The target is lipoate--protein ligase from the TACK group.

Target sequence: MGRCLIRREKEVDVIVEVDSGVIKRVLIGGDFFAFPEGRIDELQFRLIGAHVEEVRRIAESVLRNCEIVGVEKSDIIEALEKASSDN

Starting antibody Fv, numbered sequentially along each chain: VH: QVQLVQSGSELKKPGASVRISCKASGYSFTYDYINWVRQAPGQGLEWMGWIKVDTGKPTYAQAFTGRFVFSLDTSVNTAYLQINSLEAGDTAVYYCARSKQFDLFSFFYWGQGTLVTVSS VL: QSALTQPPSASGSPGQSVTISCTGTSSDIGGSDYVSWYQQHPGSAPKLIIYEVDLLDSGVPDRFSGSKSGNTASLTVSGLQAEDEADYYCSSEAGSDTLVFGGGTKLTVL

Predicted starting complex, target first:
């Protein structure tokens, strides 16, 4: 099925693979730090199998108690939404 | 898009049975829970329980442990609520609602509701 | 577990703010961050507006807000509009993999 590769924001790099609206694979990286450790991994895990319309809901929940240094939480969420909706 | 579509309204006599369907589309079923919620005319929402999609294991709220049966047909992405030995007090709108493994208690998607009327 | 306690009704004039309370116990509201609010217009299914106490669902206006203190959750609707006239239900995790709804509040916009 289809693959979507999106480069978003200079400091946030997101790769999302979508098949019929369902996220199959997601990689979130960039020039930032997230605390506590493992929150970005948890976000990636919870996004797999979700419909692209659920991306913001999941990200808001996972990142609500997360400290991000280098970028804003909104930068990560927007990059994920854009990458998911662009195929 | 994620969507739950329920079967149409039912008019039944006391003692009969009814089965309500709830068909899911637009997403992966793997970690879903399908919840059932009752709303009697002019009354509030009442959680009846859920069925865990990957195992088919139902959990019933205590008030619903008798005549109410949750089941699945995963080949057509459909959950069912069967109500046996219908009573007049079973007259209500029945909703299905979706939750997931990491967010069991937030119902983002609801069926449109199925009215069941039980009268003699 | 008993239903969460909500006032049966609430009202306000257009442009005002209204707060609806939802009171439970330490076994539900007081012990959980899994508190939601639903809006229901007549003849329609409920729609989730707030999850996890204060997170807005996508597309919900930010004049809706949620909070929790002790055993009481609150929904505040500011800048009231006619379309906010509806029934509102809270819900909470209630332990042992159970959920409980509040009794509902009918919000009238005068």
């Amino acid at each position: 099925m289809g693959r979507c590769l999106i480069r978003r924001e200079k400091e946030v790099d997101v790769i999302v693979e979508v098949d019929s609206g369902v996220i199959k694979r997601v990689l979130i990286g960039g020039d930032f730090f997230a605390f506590p450790e493992g929150r970005i991994d948890e976000l990636q895990f919870r996004l797999i199998g979700a419909h692209v319309e659920e991306v913001r809901r999941i990200a808001e929940s996972v990142l609500r108690n997360c400290e991000i240094v280098g970028v804003e939480k909104s930068d990560i969420i927007e990059a994920l939404e854009k990458a998911s909706s662009d195929n | 898009q994620v969507q739950l579509v329920q079967s149409g309204s039912e008019l039944k006599k006391p003692g009969a049975s009814v089965r309500i369907s709830c068909k899911a589309s637009g997403y992966s079923f793997t970690y879903d829970y399908i919840n059932w919620v009752r709303q009697a005319p002019g009354q509030g929402l009442e959680w009846m329980g859920w069925i865990k999609v990957d195992t088919g294991k139902p959990t019933y709220a205590q008030a619903f442990t008798g005549r109410f049966v949750f089941s699945l047909d995963t080949s057509v992405n459909t959950a069912y609520l069967q109500i046996n030995s219908l009573e007049a007090g079973d007259t209500a709108v029945y909703y299905c609602a979706r939750s997931k493994q990491f967010d069991l208690f937030s119902f983002f998607y609801w069926g449109q509701g199925t009215l069941v009327t039980v009268s003699s | 577990q008993s239903a969460l306690t909500q006032p049966p009704s609430a009202s306000g004039s257009p442009g005002q703010s209204v707060t609806i309370s939802c009171t439970g116990t330490s076994s539900d509201i007081g012990g959980s961050d899994y508190v939601s609010w639903y809006q229901q217009h007549p003849g329609s299914a409920p729609k989730l507006i707030i999850y996890e106490v204060d997170l807005l669902d996508s597309g919900v206006p930010d004049r809706f807000s949620g909070s929790k203190s002790g055993n009481t959750a609150s929904l505040t609707v500011s800048g009231l509009q006619a379309e906010d006239e509806a029934d509102y239900y809270c819900s909470s995790e209630a332990g042992s993999d159970t959920l409980v709804f509040g009794g509902g509040t009918k919000l009238t916009v005068l």

All structures and binding changes here come from a computational model, and none is measured.

Problem: Is the heavy Asp32Tyr variant predicted to bind the target more strongly?

Solution: No, it is predicted to bind more weakly. Heavy Asp32, in CDR-H1, has no lasting contact to lose, and the variant cannot be placed reliably, so contacts do not explain the drop. The starting antibody remains the working design.

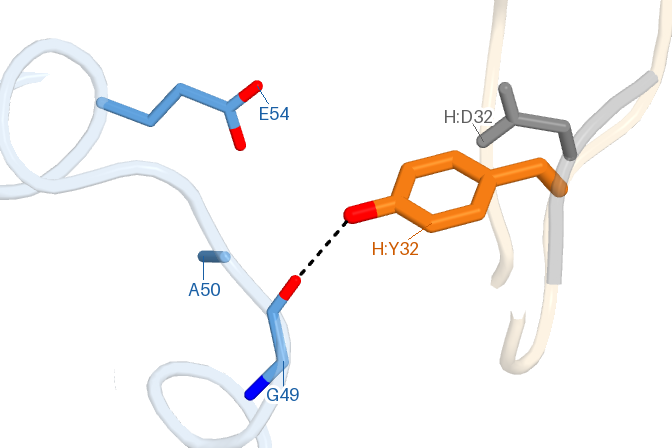
Heavy Asp32Tyr, with the old side chain gray, the new one orange, and target Gly49, Ala50 and Glu54 blue. Here and below, any dashes link polar atoms that lie close in one sampled model; only those that persist from model to model count as bonds in the text.

Problem: Does heavy Arg98Trp hurt binding?

Solution: Yes, it hurts predicted binding badly. Heavy Arg98, in CDR-H3, forms a salt bridge with target Glu54. A bulky, neutral tryptophan cannot pair with that charge, which probably explains why the variant finds no clear fit. Arginine stays.

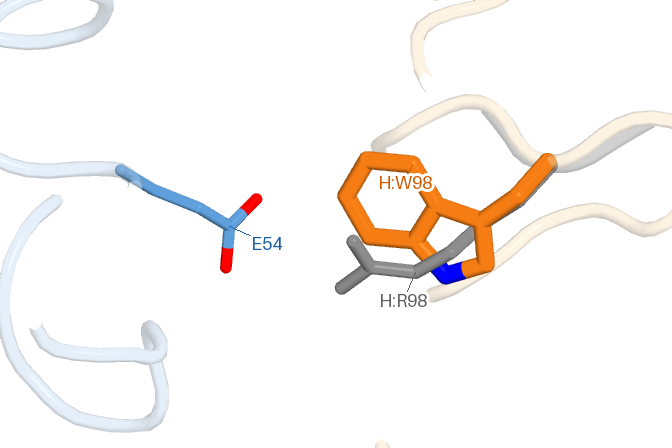
Heavy Arg98Trp beside target Glu54, overlaid on the earlier pose.

Problem: Should we expect heavy Phe102Gln and Tyr109Phe, with light Leu55Ser and Asp57Leu, to boost binding?

Solution: No, expect a steep decline. In the working design, heavy Phe102 rests against target Phe45 and Arg46, and heavy Tyr109 hydrogen-bonds to target Glu53 and Arg57. Light Leu55 leans on target Arg64, while light Asp57 pairs with target Arg57. The swaps remove hydrophobic surface, a hydroxyl and a charge at once, leaving the placement uncertain and no single culprit. None is kept.

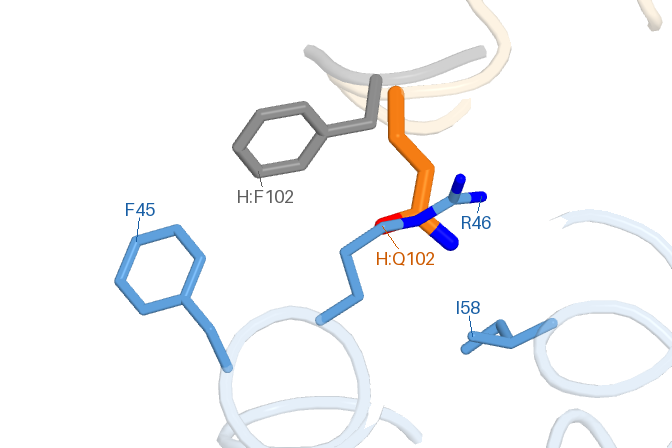
Heavy Phe102Gln near target Phe45, Arg46 and Ile58, overlaid on the earlier pose.

Problem: What happens to binding if we go with heavy Lys100Thr and Phe102Tyr?

Solution: It is predicted to improve. In CDR-H3, heavy Lys100 only grazes target Gly49, Ala50 and Glu54, and the shorter threonine makes no regular contact. Heavy Tyr102 keeps an aromatic ring against target Phe45 and Arg46. Elsewhere, heavy Gln1 gains a backbone hydrogen bond to target His51, and heavy Tyr109 now touches target Glu54. The interface may settle more snugly, though neither swap can be credited alone. Both enter the working design.

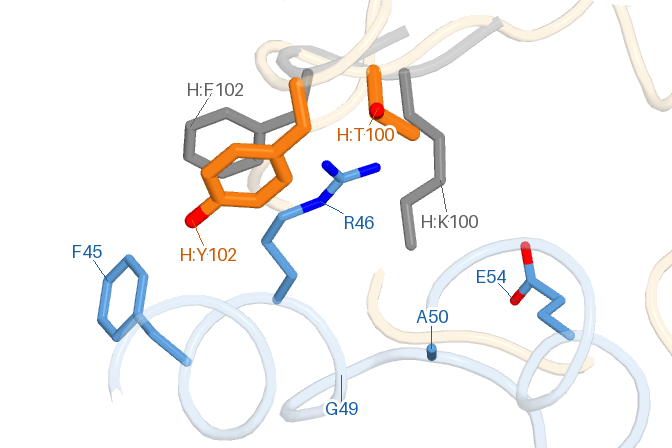
Heavy Lys100Thr and Phe102Tyr with target Phe45, Arg46, Gly49, Ala50 and Glu54.

Problem: Do heavy Tyr27Arg, Tyr102Leu and Phe108Pro, with light Asp54Ser, help or hurt?

Solution: They hurt predicted binding greatly. Heavy Tyr27 only skims the target, but the rings of heavy Tyr102 and Phe108 lie against target Arg46 and Arg57, respectively, and light Asp54 forms a salt bridge with target Arg64. Losing these together plausibly explains why no convincing complex emerges. The set is dropped.

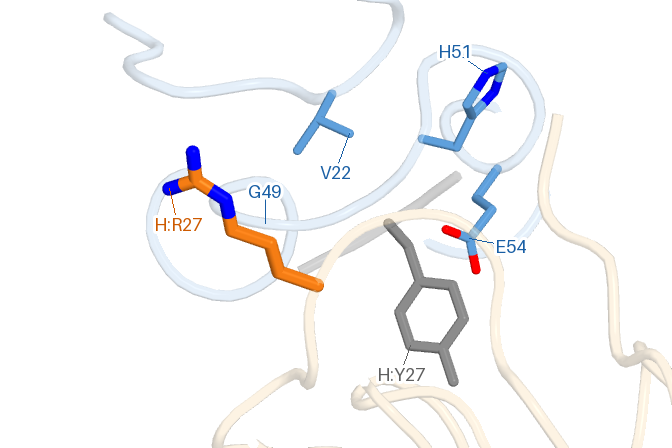
Heavy Tyr27Arg near target Val22, Gly49, His51 and Glu54, overlaid on the earlier pose.

Problem: Is the variant with heavy Thr30Lys and Tyr33Ser predicted to bind more strongly?

Solution: No, modelled binding is weaker. Neither CDR-H1 position holds the target before or after. Light Leu55 gains contact with target Glu60, but heavy Gln1 loses its hydrogen bond to target His51. The effect seems indirect, perhaps through loop shape, and both swaps are discarded.

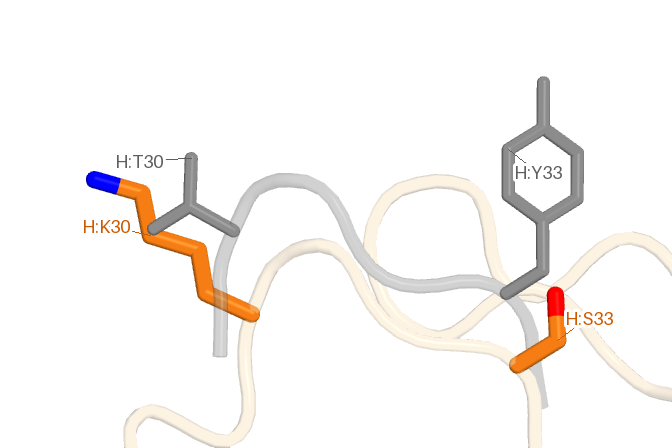
Heavy Thr30Lys and Tyr33Ser, with no target residue close enough to draw.

Problem: Does light Ser58Phe hurt binding?

Solution: Yes, the predicted loss is large. Light Ser58, in CDR-L2, brushes target Glu53, Arg56 and Arg57, whereas phenylalanine establishes no stable contact. A large hydrophobic ring may be poorly suited to this charged edge. Serine stays.

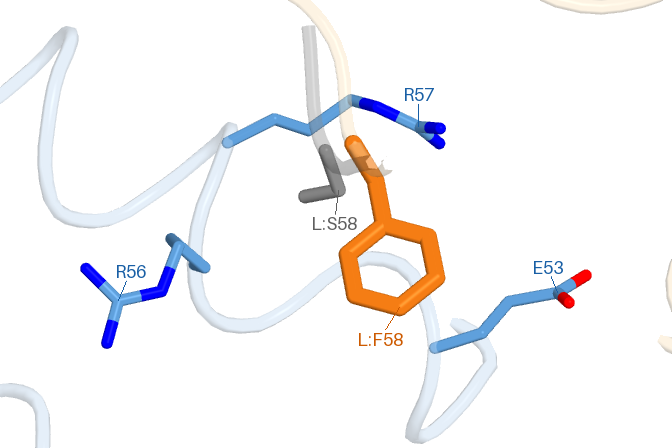
Light Ser58Phe with target Glu53, Arg56 and Arg57.

Problem: Should we expect heavy Asp32Tyr to boost binding in the present working design?

Solution: Yes, a boost is predicted. Where aspartate has no firm contact, tyrosine lies against target Gly49 and hydrogen-bonds to the backbone of target Gly49 and Ala50. Heavy Tyr31 also settles onto target Ile48 and Gly49. These gains apparently outweigh heavy Val2 losing its packing against target Glu53 and heavy Arg98 nearing the like-charged target Arg57.

This swap lowers predicted binding in the first step, and the backgrounds differ only by heavy Lys100Thr and Phe102Tyr, so its value seems to depend on CDR-H3. This time it is kept.

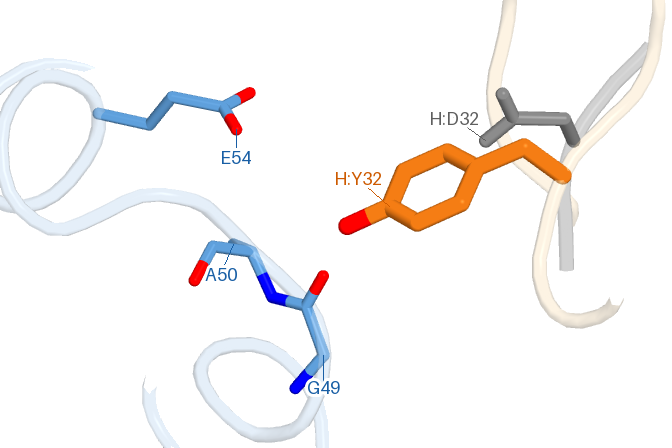
Heavy Asp32Tyr with target Gly49, Ala50 and Glu54.

Problem: What happens if we go with heavy Phe108Asp and light Glu52Tyr, Asp57Gln and Ser58Gln?

Solution: Predicted binding gets much weaker. Light Glu52 hydrogen-bonds to target Ser61 and pairs with target Arg64. Heavy Phe108 and light Asp57 hold target Arg57, which light Ser58 merely grazes. The variant has no dependable placement, perhaps because both arginines lose an existing acidic partner. The working design stands.

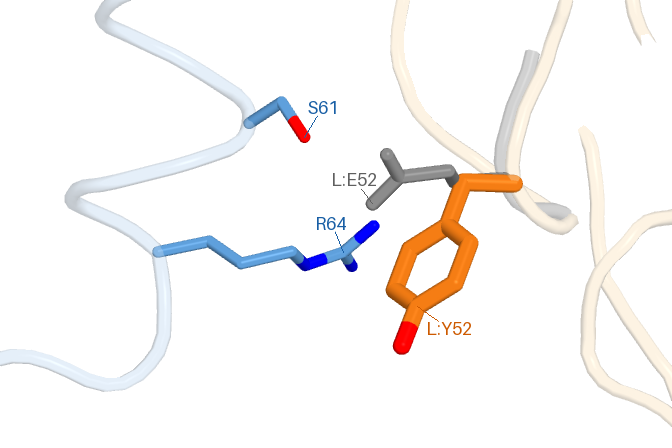
Light Glu52Tyr near target Ser61 and Arg64, overlaid on the earlier pose.

Problem: Do heavy Gly26Asp and Tyr31Leu, with light Tyr51Asn and Asp54Tyr, help or hurt?

Solution: They hurt severely in the model. Heavy Gly26 hardly reaches the target, but heavy Tyr31 covers target Ile48 and Gly49. Light Tyr51, a framework residue, rests on target Arg57 and hydrogen-bonds to its backbone, and light Asp54 pairs with target Arg64. The new contacts are too uncertain to divide the blame, and the set is dropped.

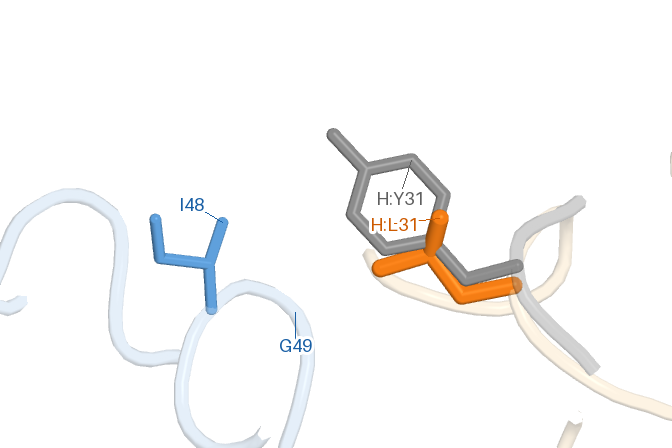
Heavy Tyr31Leu near target Ile48 and Gly49, overlaid on the earlier pose.

Problem: Is light Asp54Tyr alone predicted to strengthen binding?

Solution: No, it is predicted to weaken it sharply. Neutral tyrosine cannot keep the salt bridge to target Arg64, and the antibody finds no settled position. This suggests that the charge matters, though added bulk may too, and that this swap could suffice for the previous step's decline. Aspartate stays.

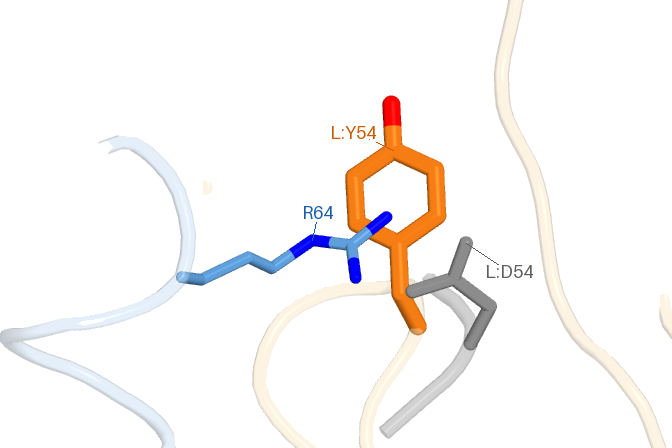
Light Asp54Tyr beside target Arg64.

Problem: Do heavy Tyr31Ala and Phe108Ile, with light Asp54Trp and Asp57Tyr, hurt binding?

Solution: Yes, computed binding falls a long way. The heavy swaps remove rings that rest on target Ile48, Gly49 and Arg57, and the light swaps remove salt bridges to target Arg64 and Arg57. No reliable complex results, so the new aromatics apparently cannot compensate. None is carried forward.

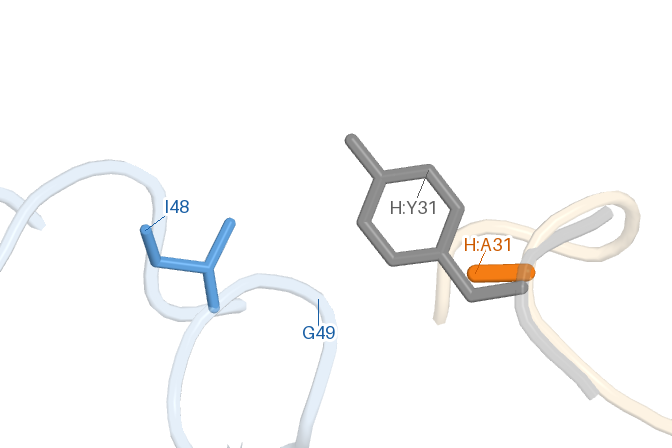
Heavy Tyr31Ala near target Ile48 and Gly49, overlaid on the earlier pose.

Problem: Should we expect light Leu55Trp to boost binding?

Solution: No, expect a large decline. Light Leu55 sits against target Arg64, beside the acids that pair with it. Tryptophan may crowd that arrangement, although the variant's structure is too doubtful to show this. Leucine stays.

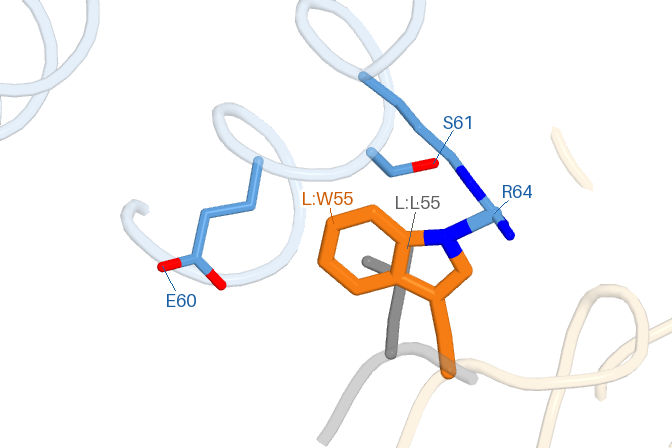
Light Leu55Trp with target Glu60, Ser61 and Arg64.

Problem: What happens if we go with heavy Tyr32Leu and light Asp57Thr?

Solution: Binding is predicted to get far weaker. Leucine lacks the hydroxyl that heavy Tyr32 offers the backbone of target Gly49 and Ala50, and threonine lacks the charge that pairs light Asp57 with target Arg57. Either loss could explain why the variant has no clear fit. Neither swap is kept.

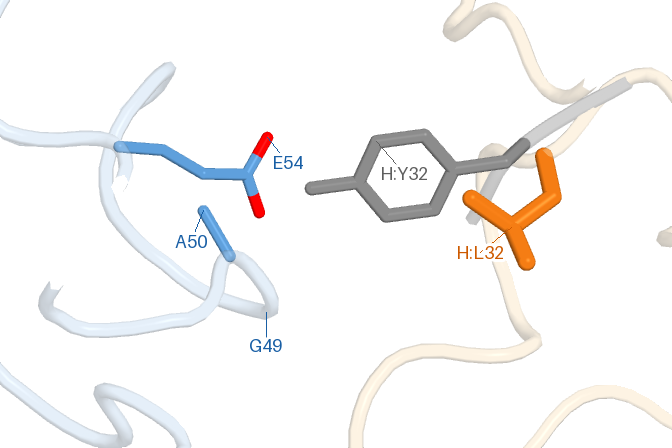
Heavy Tyr32Leu near target Gly49, Ala50 and Glu54, overlaid on the earlier pose.

Problem: Do heavy Ser28Ala, Tyr31Phe, Tyr102Trp and Phe105Tyr help or hurt?

Solution: They help predicted binding. Heavy Ala28 keeps serine's packing and backbone-to-backbone hydrogen bond with target Gly49. Heavy Phe31 still covers target Ile48 and Gly49, heavy Trp102 still meets target Arg46, and heavy position 105 remains without a regular contact. Heavy Tyr32 even loses its hydrogen bond to target Gly49, so the contacts do not explain the gain. All four swaps are kept.

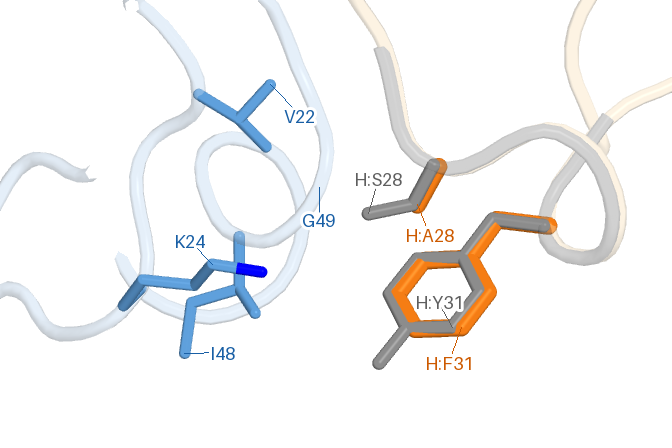
Heavy Ser28Ala and Tyr31Phe with target Val22, Lys24, Ile48 and Gly49.

The best design carries heavy Ser28Ala, Tyr31Phe, Asp32Tyr, Lys100Thr, Phe102Trp and Phe105Tyr, with the light chain unchanged. It is predicted to bind far better than the start, through a confidently modelled interface.

Final sequence: VH: QVQLVQSGSELKKPGASVRISCKASGYAFTFYYINWVRQAPGQGLEWMGWIKVDTGKPTYAQAFTGRFVFSLDTSVNTAYLQINSLEAGDTAVYYCARSTQWDLYSFFYWGQGTLVTVSS VL: QSALTQPPSASGSPGQSVTISCTGTSSDIGGSDYVSWYQQHPGSAPKLIIYEVDLLDSGVPDRFSGSKSGNTASLTVSGLQAEDEADYYCSSEAGSDTLVFGGGTKLTVL

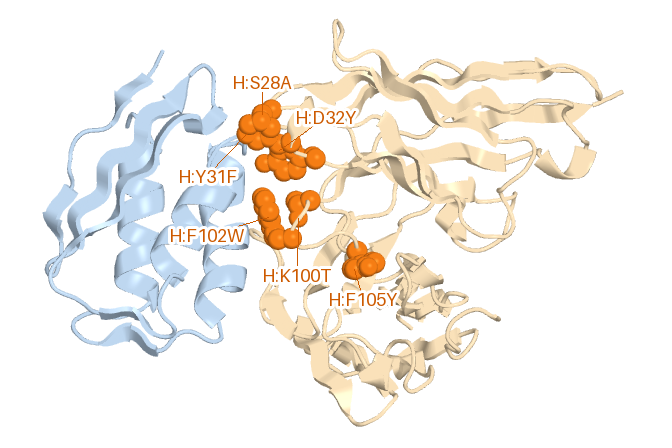
The final complex, with the target pale blue, the antibody pale orange and side chains that differ from the start as orange spheres.

The predictions favor complementary charges on the target's helical face: acids at light 52 and 54 for target Arg64, an acid at light 57 for target Arg57, and arginine at heavy 98 for target Glu54. Around these, the favored designs keep heavy Phe108, heavy Tyr109 and light Tyr51 against target Arg57, and light Leu55 against target Arg64.

Along the target loop from Ile48 to His51, they favor backbone hydrogen bonds, an aromatic ring at heavy 31 and, given the altered CDR-H3, tyrosine at heavy 32. An aromatic at heavy 102 suits target Arg46. They disfavor bulky rings at heavy 98 and light 54, 55 and 58. Removing the other interface acids or rings also looks costly, though that evidence comes only from combined swaps.